Reading a nanobody interface on peptidyl-tRNA hydrolase

The starting design is a 118-residue nanobody modelled against a mostly helical patch of bacterial peptidyl-tRNA hydrolase. Every structure and binding verdict here is a computed prediction, with no experiment behind it.

Target sequence: MKQVIVIRRDLKMRRGKEIAQGAHASMAALLQGATFEADGSVRVAVDPEARAWLQGAFTKIAVKVNSEEELLAVRDRAVAAGIPHALIQDAGRTEFHGVPTYTALAVGPASTERIDPVTGDLSLY

Starting nanobody: QVQLQESGGGLVQAGGSLRLSCAGSGRISSIAISAWFRQAPGKEREFVSSIFDKTGITVYRDSVKGRFTIARDNAANAVYLQMNSLKPEDTAVYYCAAYIARRKLLYWGQGTQVTVSS

A model of the two together, with the target as the first chain:
Amino acid sequence: MKQVIVIRRDLKMRRGKEIAQGAHASMAALLQGATFEADGSVRVAVDPEARAWLQGAFTKIAVKVNSEEELLAVRDRAVAAGIPHALIQDAGRTEFHGVPTYTALAVGPASTERIDPVTGDLSLY
Amino acid sequence: QVQLQESGGGLVQAGGSLRLSCAGSGRISSIAISAWFRQAPGKEREFVSSIFDKTGITVYRDSVKGRFTIARDNAANAVYLQMNSLKPEDTAVYYCAAYIARRKLLYWGQGTQVTVSS
């Protein structure tokens, strides 16, 4: 089981910004469907592969793309494959001159068999 | 121009079956991933099933697993969704989708209505 974090290297984000965008993507992939309970707890429904990932080594792999087009193509593969994913759009207030910008994507968690057709051709970051 | 056309939708009673078909048209298509989605009124579009062309690996939404079967016919350039033991909760517009690797694009059909009455 693994989660793959896809980063827009072409944006030349400061290192701290890149880490934050990747962290946002990783978290959003699990939490975007969360239910906030009245008792202060948060409930997240996860499939068996996501549960196995949470209970195991919690493996994350960072890869890069060099354009918005490439990032969106990976997102489209994840959509078609039915794999959990989260696409992050930054508001652009700190680094993109006020222009909302897609910066990162998380794919998975899921089995290597299901993820590799989606992200396996991408270069490690 | 690649276009996807769904067929096989309609009205069926609970417990019944339908088979949806999705056929591609246009230039030669090399589909890497075929999928079915659905959207009920007032709800977001949700994943139903997918099949990977090269490996044949299938994925199903939990609520349809064991009742629905996705299959691909490469000779016909078509994908099917066999829907058995239908429930009123399966009522939705069903969309086929195809990711074509050479074009790096996800294509959507127009949708076909499935209505399951009790």

Residues are numbered sequentially along each chain, not by an antibody scheme. In the nanobody's CDR1, Ile33 lies against the target's Arg77, Ala80 and Ala81, and Ala35 meets Ala80. In CDR3, Tyr99 rests on the target's Asp76 and Arg77, hydrogen-bonding to the latter, while Leu106 covers Asp76 and Val79. From the framework, Phe37 touches the target's Val79, and Phe47 its Ala81 and Gly82.

In CDR2, Ser50 hydrogen-bonds to the backbone of the target's Ala81, and Phe52 spans Ala81 and Pro117. Ile57 and Val59 reach the target's Glu113 and Arg114, respectively. Each candidate mutates the reference, meaning the best design so far, and is compared with it.

What happens when the nanobody's leucine 106 is changed to methionine?

Prediction: Binding is computed to be much weaker. Leu106 lies on the target's Asp76 and Val79, and with methionine the model finds no reliable placement. Both side chains are hydrophobic, so leucine's branched shape may matter.

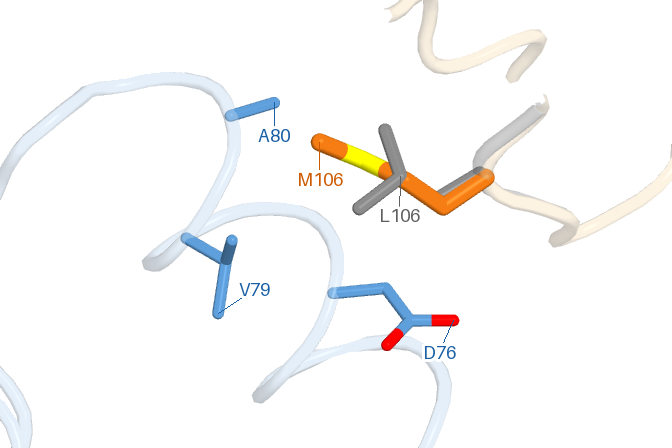
Leucine 106 to methionine, overlaid on the reference pose near Asp76, Val79 and Ala80, with the old side chain gray, the new one orange and target residues blue. The close-ups each come from a single predicted structure, whose polar contacts are dashed; only those that persist from model to model count as bonds in the text.

How does the design fare with isoleucine 57 to leucine and leucine 106 to tyrosine?

Prediction: It is far less likely to bind, by the model. The reference touches the target's Glu113 through Ile57 and its Asp76 and Val79 through Leu106, but this candidate has no dependable pose. Tyrosine is the larger chemical change, though the pairing prevents assigning blame.

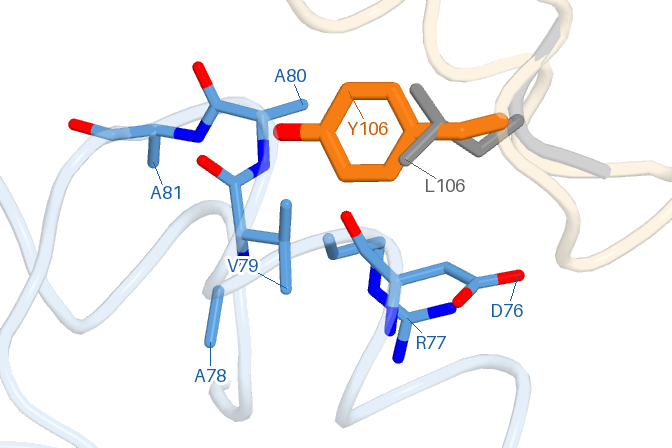
Leucine 106 to tyrosine, superimposed on the reference pose beside target residues Asp76 through Ala81.

What follows from isoleucine 33 to tyrosine together with valine 59 to isoleucine?

Prediction: Predicted binding is weaker. Tyr33 keeps the target's Ala80 and Ala81, hydrogen-bonds to the Arg77 backbone and extends to Pro117 and Val118. Ile59 still meets the target's Arg114, while the nanobody's Ile57 moves from Glu113 to Arg114. The longer reach brings no net benefit, and neither mutation is isolated.

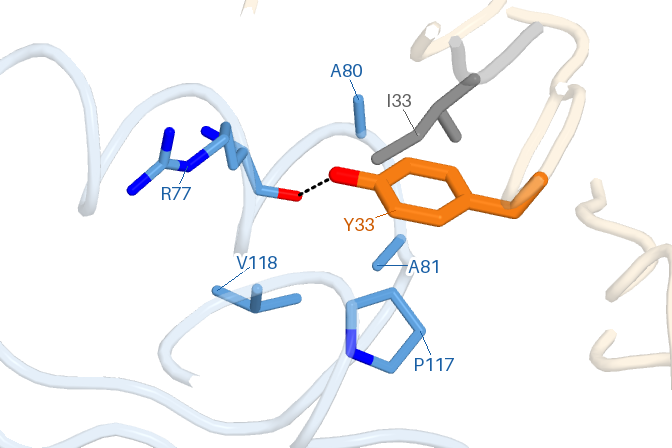
Isoleucine 33 to tyrosine, with the target's Arg77, Ala80, Ala81, Pro117 and Val118.

What is the effect of phenylalanine 52 to leucine in CDR2?

Prediction: The mutation is computed to be unfavorable. Phe52 touches both Ala81 and Pro117 of the target, whereas Leu52 retains only Pro117. The broad ring probably bridges a gap that leucine cannot.

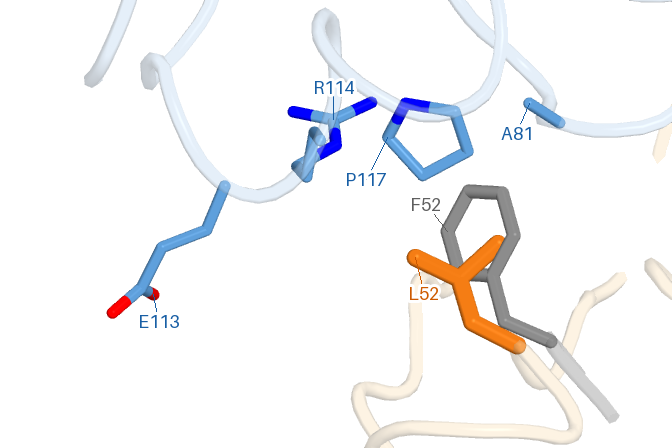
Phenylalanine 52 to leucine, near the target's Ala81, Glu113, Arg114 and Pro117.

How does tyrosine 99 to serine in CDR3 turn out?

Prediction: The model makes binding much less likely. Tyr99 lies along the target's Asp76 and Arg77 and hydrogen-bonds to Arg77; with serine, no convincing complex emerges. Serine keeps a hydroxyl but presumably lacks the reach and surface that the ring provides.

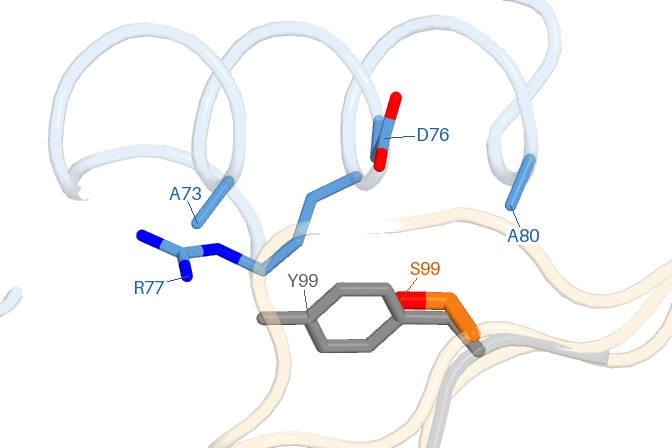
Tyrosine 99 to serine, placed on the reference pose with the target's Ala73, Asp76, Arg77 and Ala80.

What does isoleucine 33 to valine do?

Prediction: Predicted binding becomes much weaker. Ile33 sits against the target's Arg77, Ala80 and Ala81, and the valine candidate cannot be positioned reliably. Valine is just one carbon smaller, which suggests that this spot needs a close fit.

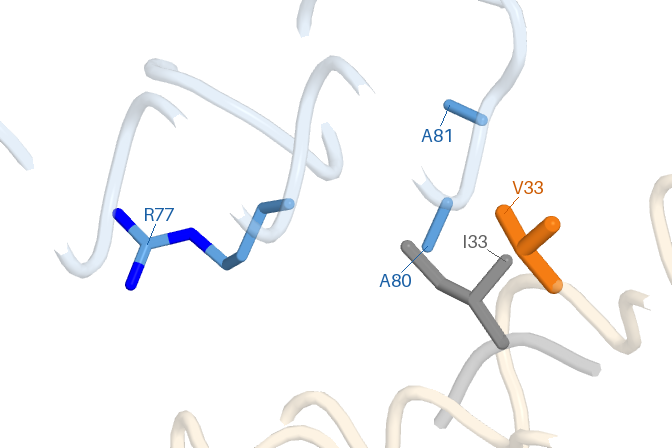
Isoleucine 33 to valine, beside the target's Arg77, Ala80 and Ala81.

What comes of lysine 54 to aspartate combined with isoleucine 57 to leucine?

Prediction: Predicted binding is stronger, and this candidate becomes the reference with both mutations. Leu57 keeps the target's Glu113 and adds Arg114, while the nanobody's Ser50 loses its hydrogen bond and close contact with Ala81. Position 54 has no lasting target contact before or after.

Leucine may fit the aliphatic stems of those charged target residues better, or the charge reversal may act indirectly; the credit cannot be divided. The result does cast suspicion on Tyr106 in the earlier pair containing Leu57.

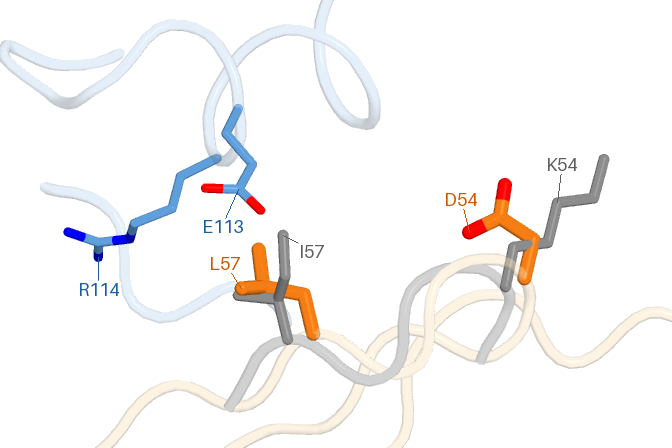
Isoleucine 57 to leucine and lysine 54 to aspartate, with the target's Glu113 and Arg114.

What happens with isoleucine 33 to tryptophan and valine 59 to phenylalanine?

Prediction: The pair is computed to be highly unfavorable. Ile33 normally meets the target's Arg77, Ala80 and Ala81, and Val59 its Arg114, but the model cannot settle on a pose with these rings. Either or both may be too bulky.

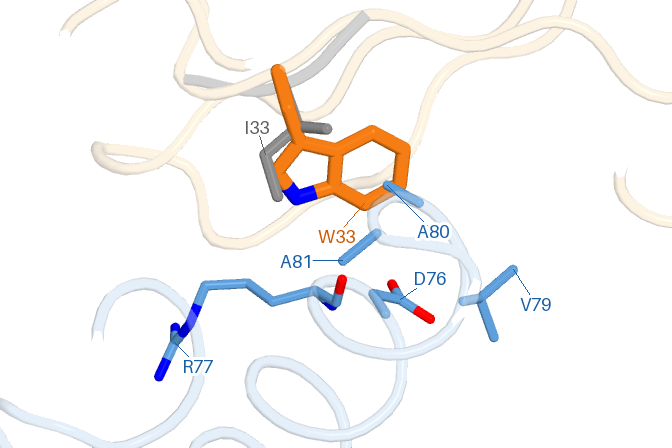
Isoleucine 33 to tryptophan, overlaid on the reference pose among the target's Asp76, Arg77, Val79, Ala80 and Ala81.

How does the design respond to serine 30 to asparagine in CDR1?

Prediction: Computed binding is essentially unchanged, and the reference stays. Neither side chain makes sustained contact with the target, so exchanging one small polar residue for another probably matters little here.

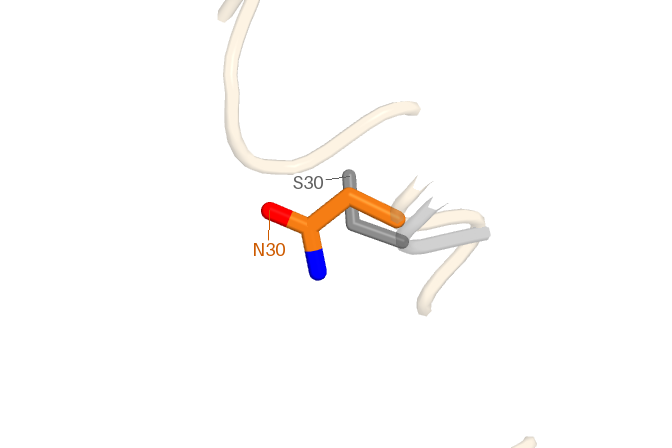
Serine 30 to asparagine, with no target residue near enough to draw.

What is the result of tyrosine 99 to phenylalanine?

Prediction: The candidate is much less likely to bind, by the model. Phe99 still lies on the target's Asp76 and Arg77 and adds Ala73, but the hydrogen bond to Arg77 disappears. The nanobody's Ser50 regains its bond to Ala81 without making up the difference. Since only a hydroxyl is removed, that group appears to be important.

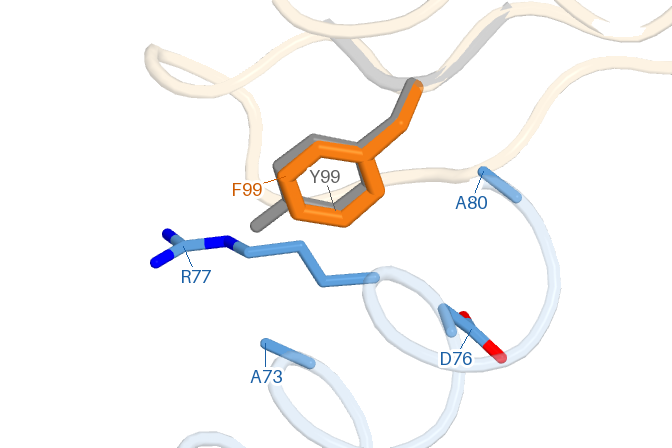
Tyrosine 99 to phenylalanine, with the target's Ala73, Asp76, Arg77 and Ala80.

Where does leucine 57 to arginine leave the design?

Prediction: It is about as likely to bind as before, by the model, and Leu57 is kept. Arg57 touches the target's Glu113 and hydrogen-bonds to its backbone but gives up Arg114. The nanobody's Lys104 gains the target's Glu69 and Ala73, and the Leu106 backbone bonds to Asp76. Meanwhile Ile33 loses the target's Ala81 and Val59 loses Arg114, so gains and losses seem to cancel.

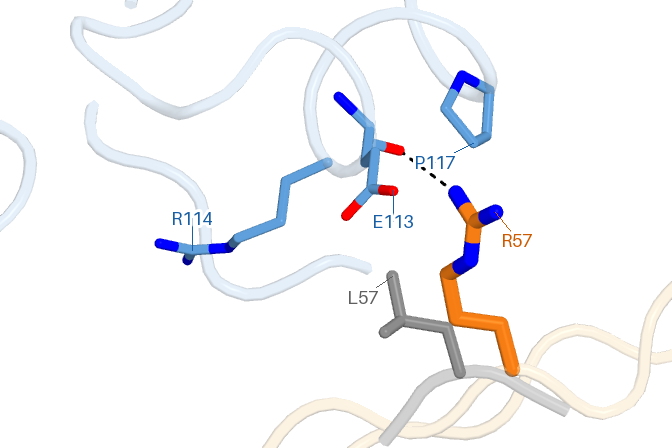
Leucine 57 to arginine, near the target's Glu113, Arg114 and Pro117.

What about leucine 106 to arginine?

Prediction: Modelled binding is far weaker. Leucine's contacts with the target's Asp76 and Val79 give way to an uncertain pose. Arginine could in principle pair with Asp76, but a long, charged side chain is probably a poor partner for nonpolar Val79.

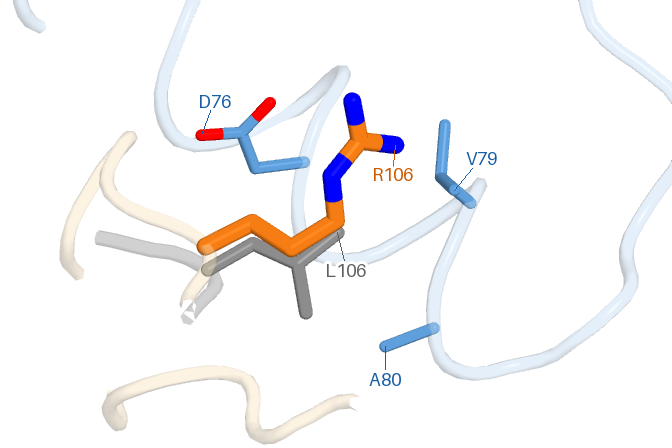
Leucine 106 to arginine, superimposed on the reference pose by the target's Asp76, Val79 and Ala80.

How does serine 50 to leucine in CDR2 fare?

Prediction: This mutation is computed to be very unfavorable. Ser50 only grazes the target's Ala80 and Ala81 in the reference, yet with leucine no trustworthy arrangement is found. A light contact need not mean spare room, and leucine may crowd the target surface.

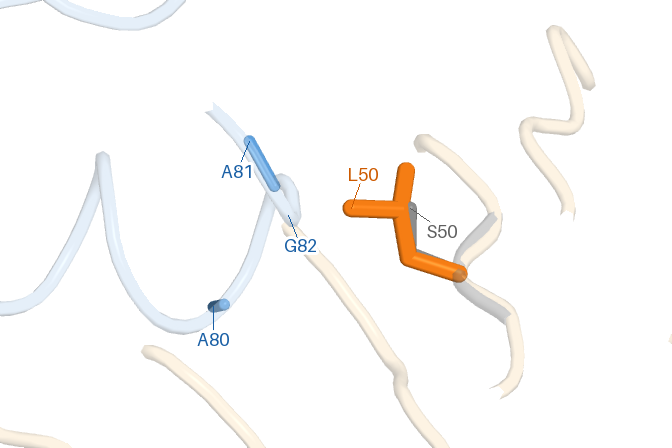
Serine 50 to leucine, placed on the reference pose next to the target's Ala80, Ala81 and Gly82.

What follows from alanine 35 to serine with tyrosine 99 to asparagine?

Prediction: Binding becomes far less likely in the model, which offers no reliable pose. The reference has Ala35 against the target's Ala80, and Tyr99 along Asp76 and bonded to Arg77. Losing tyrosine could be explanation enough, given the earlier mutations there, so the effect of Ser35 remains unknown.

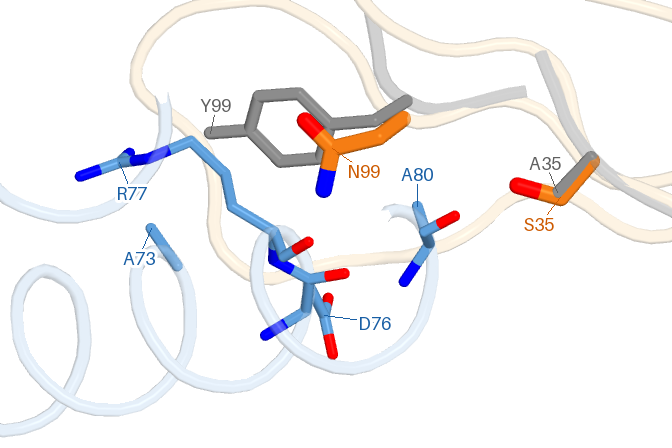
Tyrosine 99 to asparagine and alanine 35 to serine, overlaid on the reference pose with the target's Ala73, Asp76, Arg77 and Ala80.

What happens with leucine 57 to phenylalanine and leucine 106 to phenylalanine?

Prediction: Predicted binding is much weaker, and the nanobody shifts. Phe57 leaves the target's Glu113 and Arg114 and only brushes Ala81. Phe106 keeps the target's Asp76 but trades Val79 for Ala73 and Arg77. The nanobody's Ile33 and Ala35 both lose Ala80, which Phe47 and Ser50 pick up. The rings may not fit the original arrangement, though their effects cannot be separated.

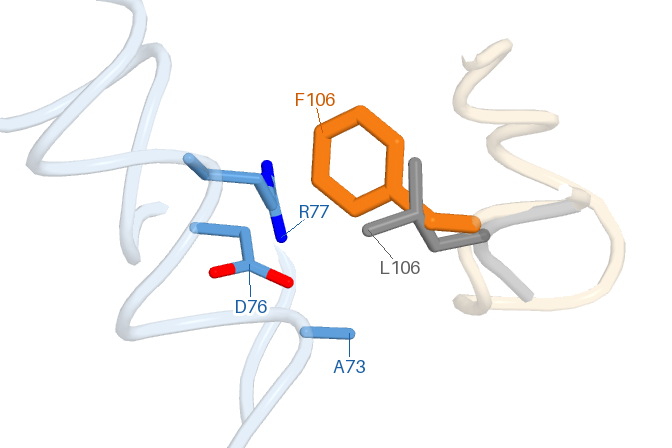
Leucine 106 to phenylalanine, with the old binder laid onto the new pose beside the target's Ala73, Asp76 and Arg77.

What does tyrosine 99 to phenylalanine do alongside leucine 106 to glycine?

Prediction: The combination is computed to be unfavorable, and the pose moves. Phe99 touches the target's Asp76, Arg77 and Ala80 without the hydrogen bond, and Gly106 makes no steady contact. The nanobody's Arg45 forms a salt bridge with Asp76, but Ile33, Ala35 and Phe37 lose the target's Arg77, Ala80 and Val79, respectively. The setback is smaller than with Phe99 alone, perhaps because glycine permits this alternative seating.

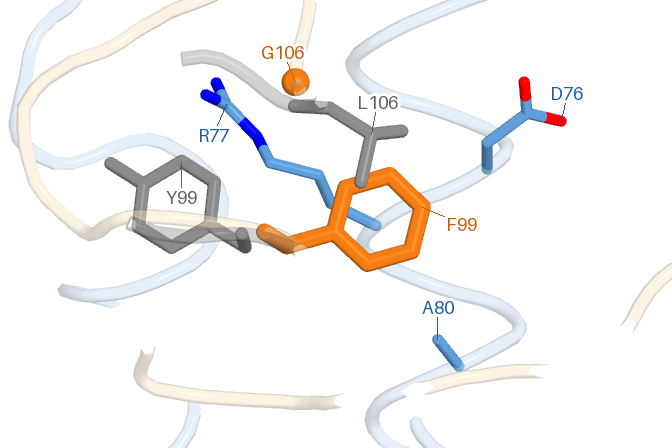
Tyrosine 99 to phenylalanine and leucine 106 to glycine, with the old binder superimposed on the new pose near the target's Asp76, Arg77 and Ala80.

What is the effect of leucine 105 to lysine in CDR3?

Prediction: The model finds binding more likely, and Lys105 joins the reference. Both side chains only skim the target's Asp76, but the backbone of neighboring Leu106 now hydrogen-bonds to that aspartate. A positive charge near this acidic residue may help, although no salt bridge is seen.

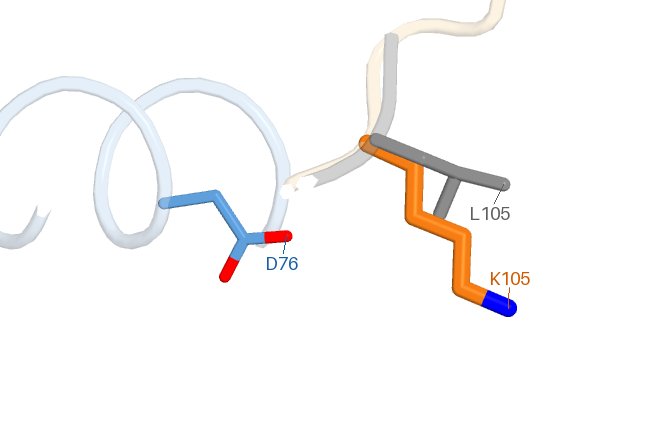
Leucine 105 to lysine, beside the target's Asp76.

How does lysine 105 to phenylalanine turn out?

Prediction: Computed binding is weaker, so Lys105 stays. Phenylalanine likewise only grazes the target's Asp76, while the nanobody's Leu57 loses Arg114. The local contacts do not explain the difference, but lysine outperforming both hydrophobic residues suggests a preference for charge or polarity here.

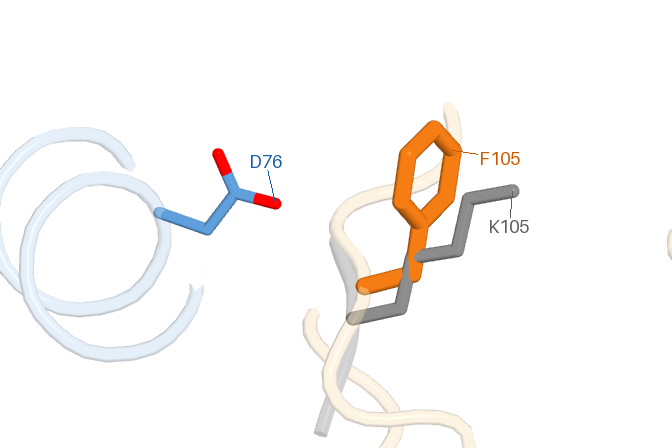
Lysine 105 to phenylalanine, beside the target's Asp76.

The best design carries lysine 54 to aspartate, isoleucine 57 to leucine and leucine 105 to lysine. Its interface is modelled with confidence, and its predicted binding is much stronger than the starting design's.

Final nanobody: QVQLQESGGGLVQAGGSLRLSCAGSGRISSIAISAWFRQAPGKEREFVSSIFDDTGLTVYRDSVKGRFTIARDNAANAVYLQMNSLKPEDTAVYYCAAYIARRKKLYWGQGTQVTVSS

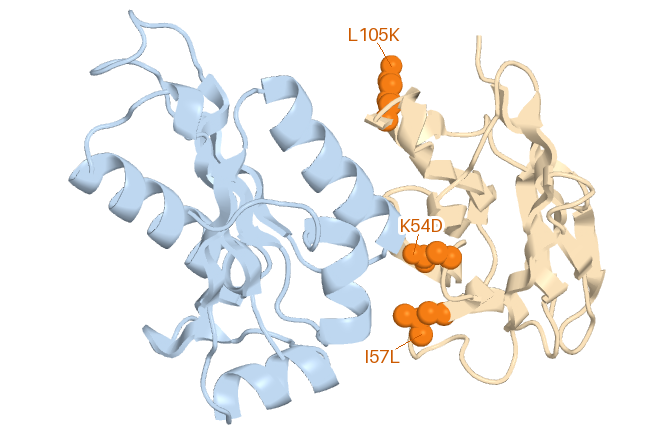
The whole final complex, with the target pale blue, the nanobody pale orange and side chains that differ from the start as orange spheres.

The predictions favor a close hydrophobic fit over the target's stretch from Asp76 to Gly82. On the nanobody, that means isoleucine at 33 against Arg77, Ala80 and Ala81, leucine at 106 against Asp76 and Val79, and an aromatic ring at 52 spanning Ala81 and Pro117. Position 99 calls for tyrosine, apparently for both its ring and its hydrogen bond to the target's Arg77. The nanobody's Ala35, Phe37, Phe47 and Trp108 complete the cover over the target's Val79 to Gly82, though none is tested alone.

The edges allow more choice. Leucine at 57 and valine at 59 meet the target's Glu113 and Arg114 region, with arginine at 57 predicted to do about as well. Lysine is favored at 105, near the target's Asp76, and Asp54 is supported only in company with Leu57. The predictions argue against resizing Ile33, replacing Leu106, shrinking Phe52, removing the Tyr99 hydroxyl or putting a bulky residue at 50, and they show that added contacts can fail to compensate for disturbing this central fit.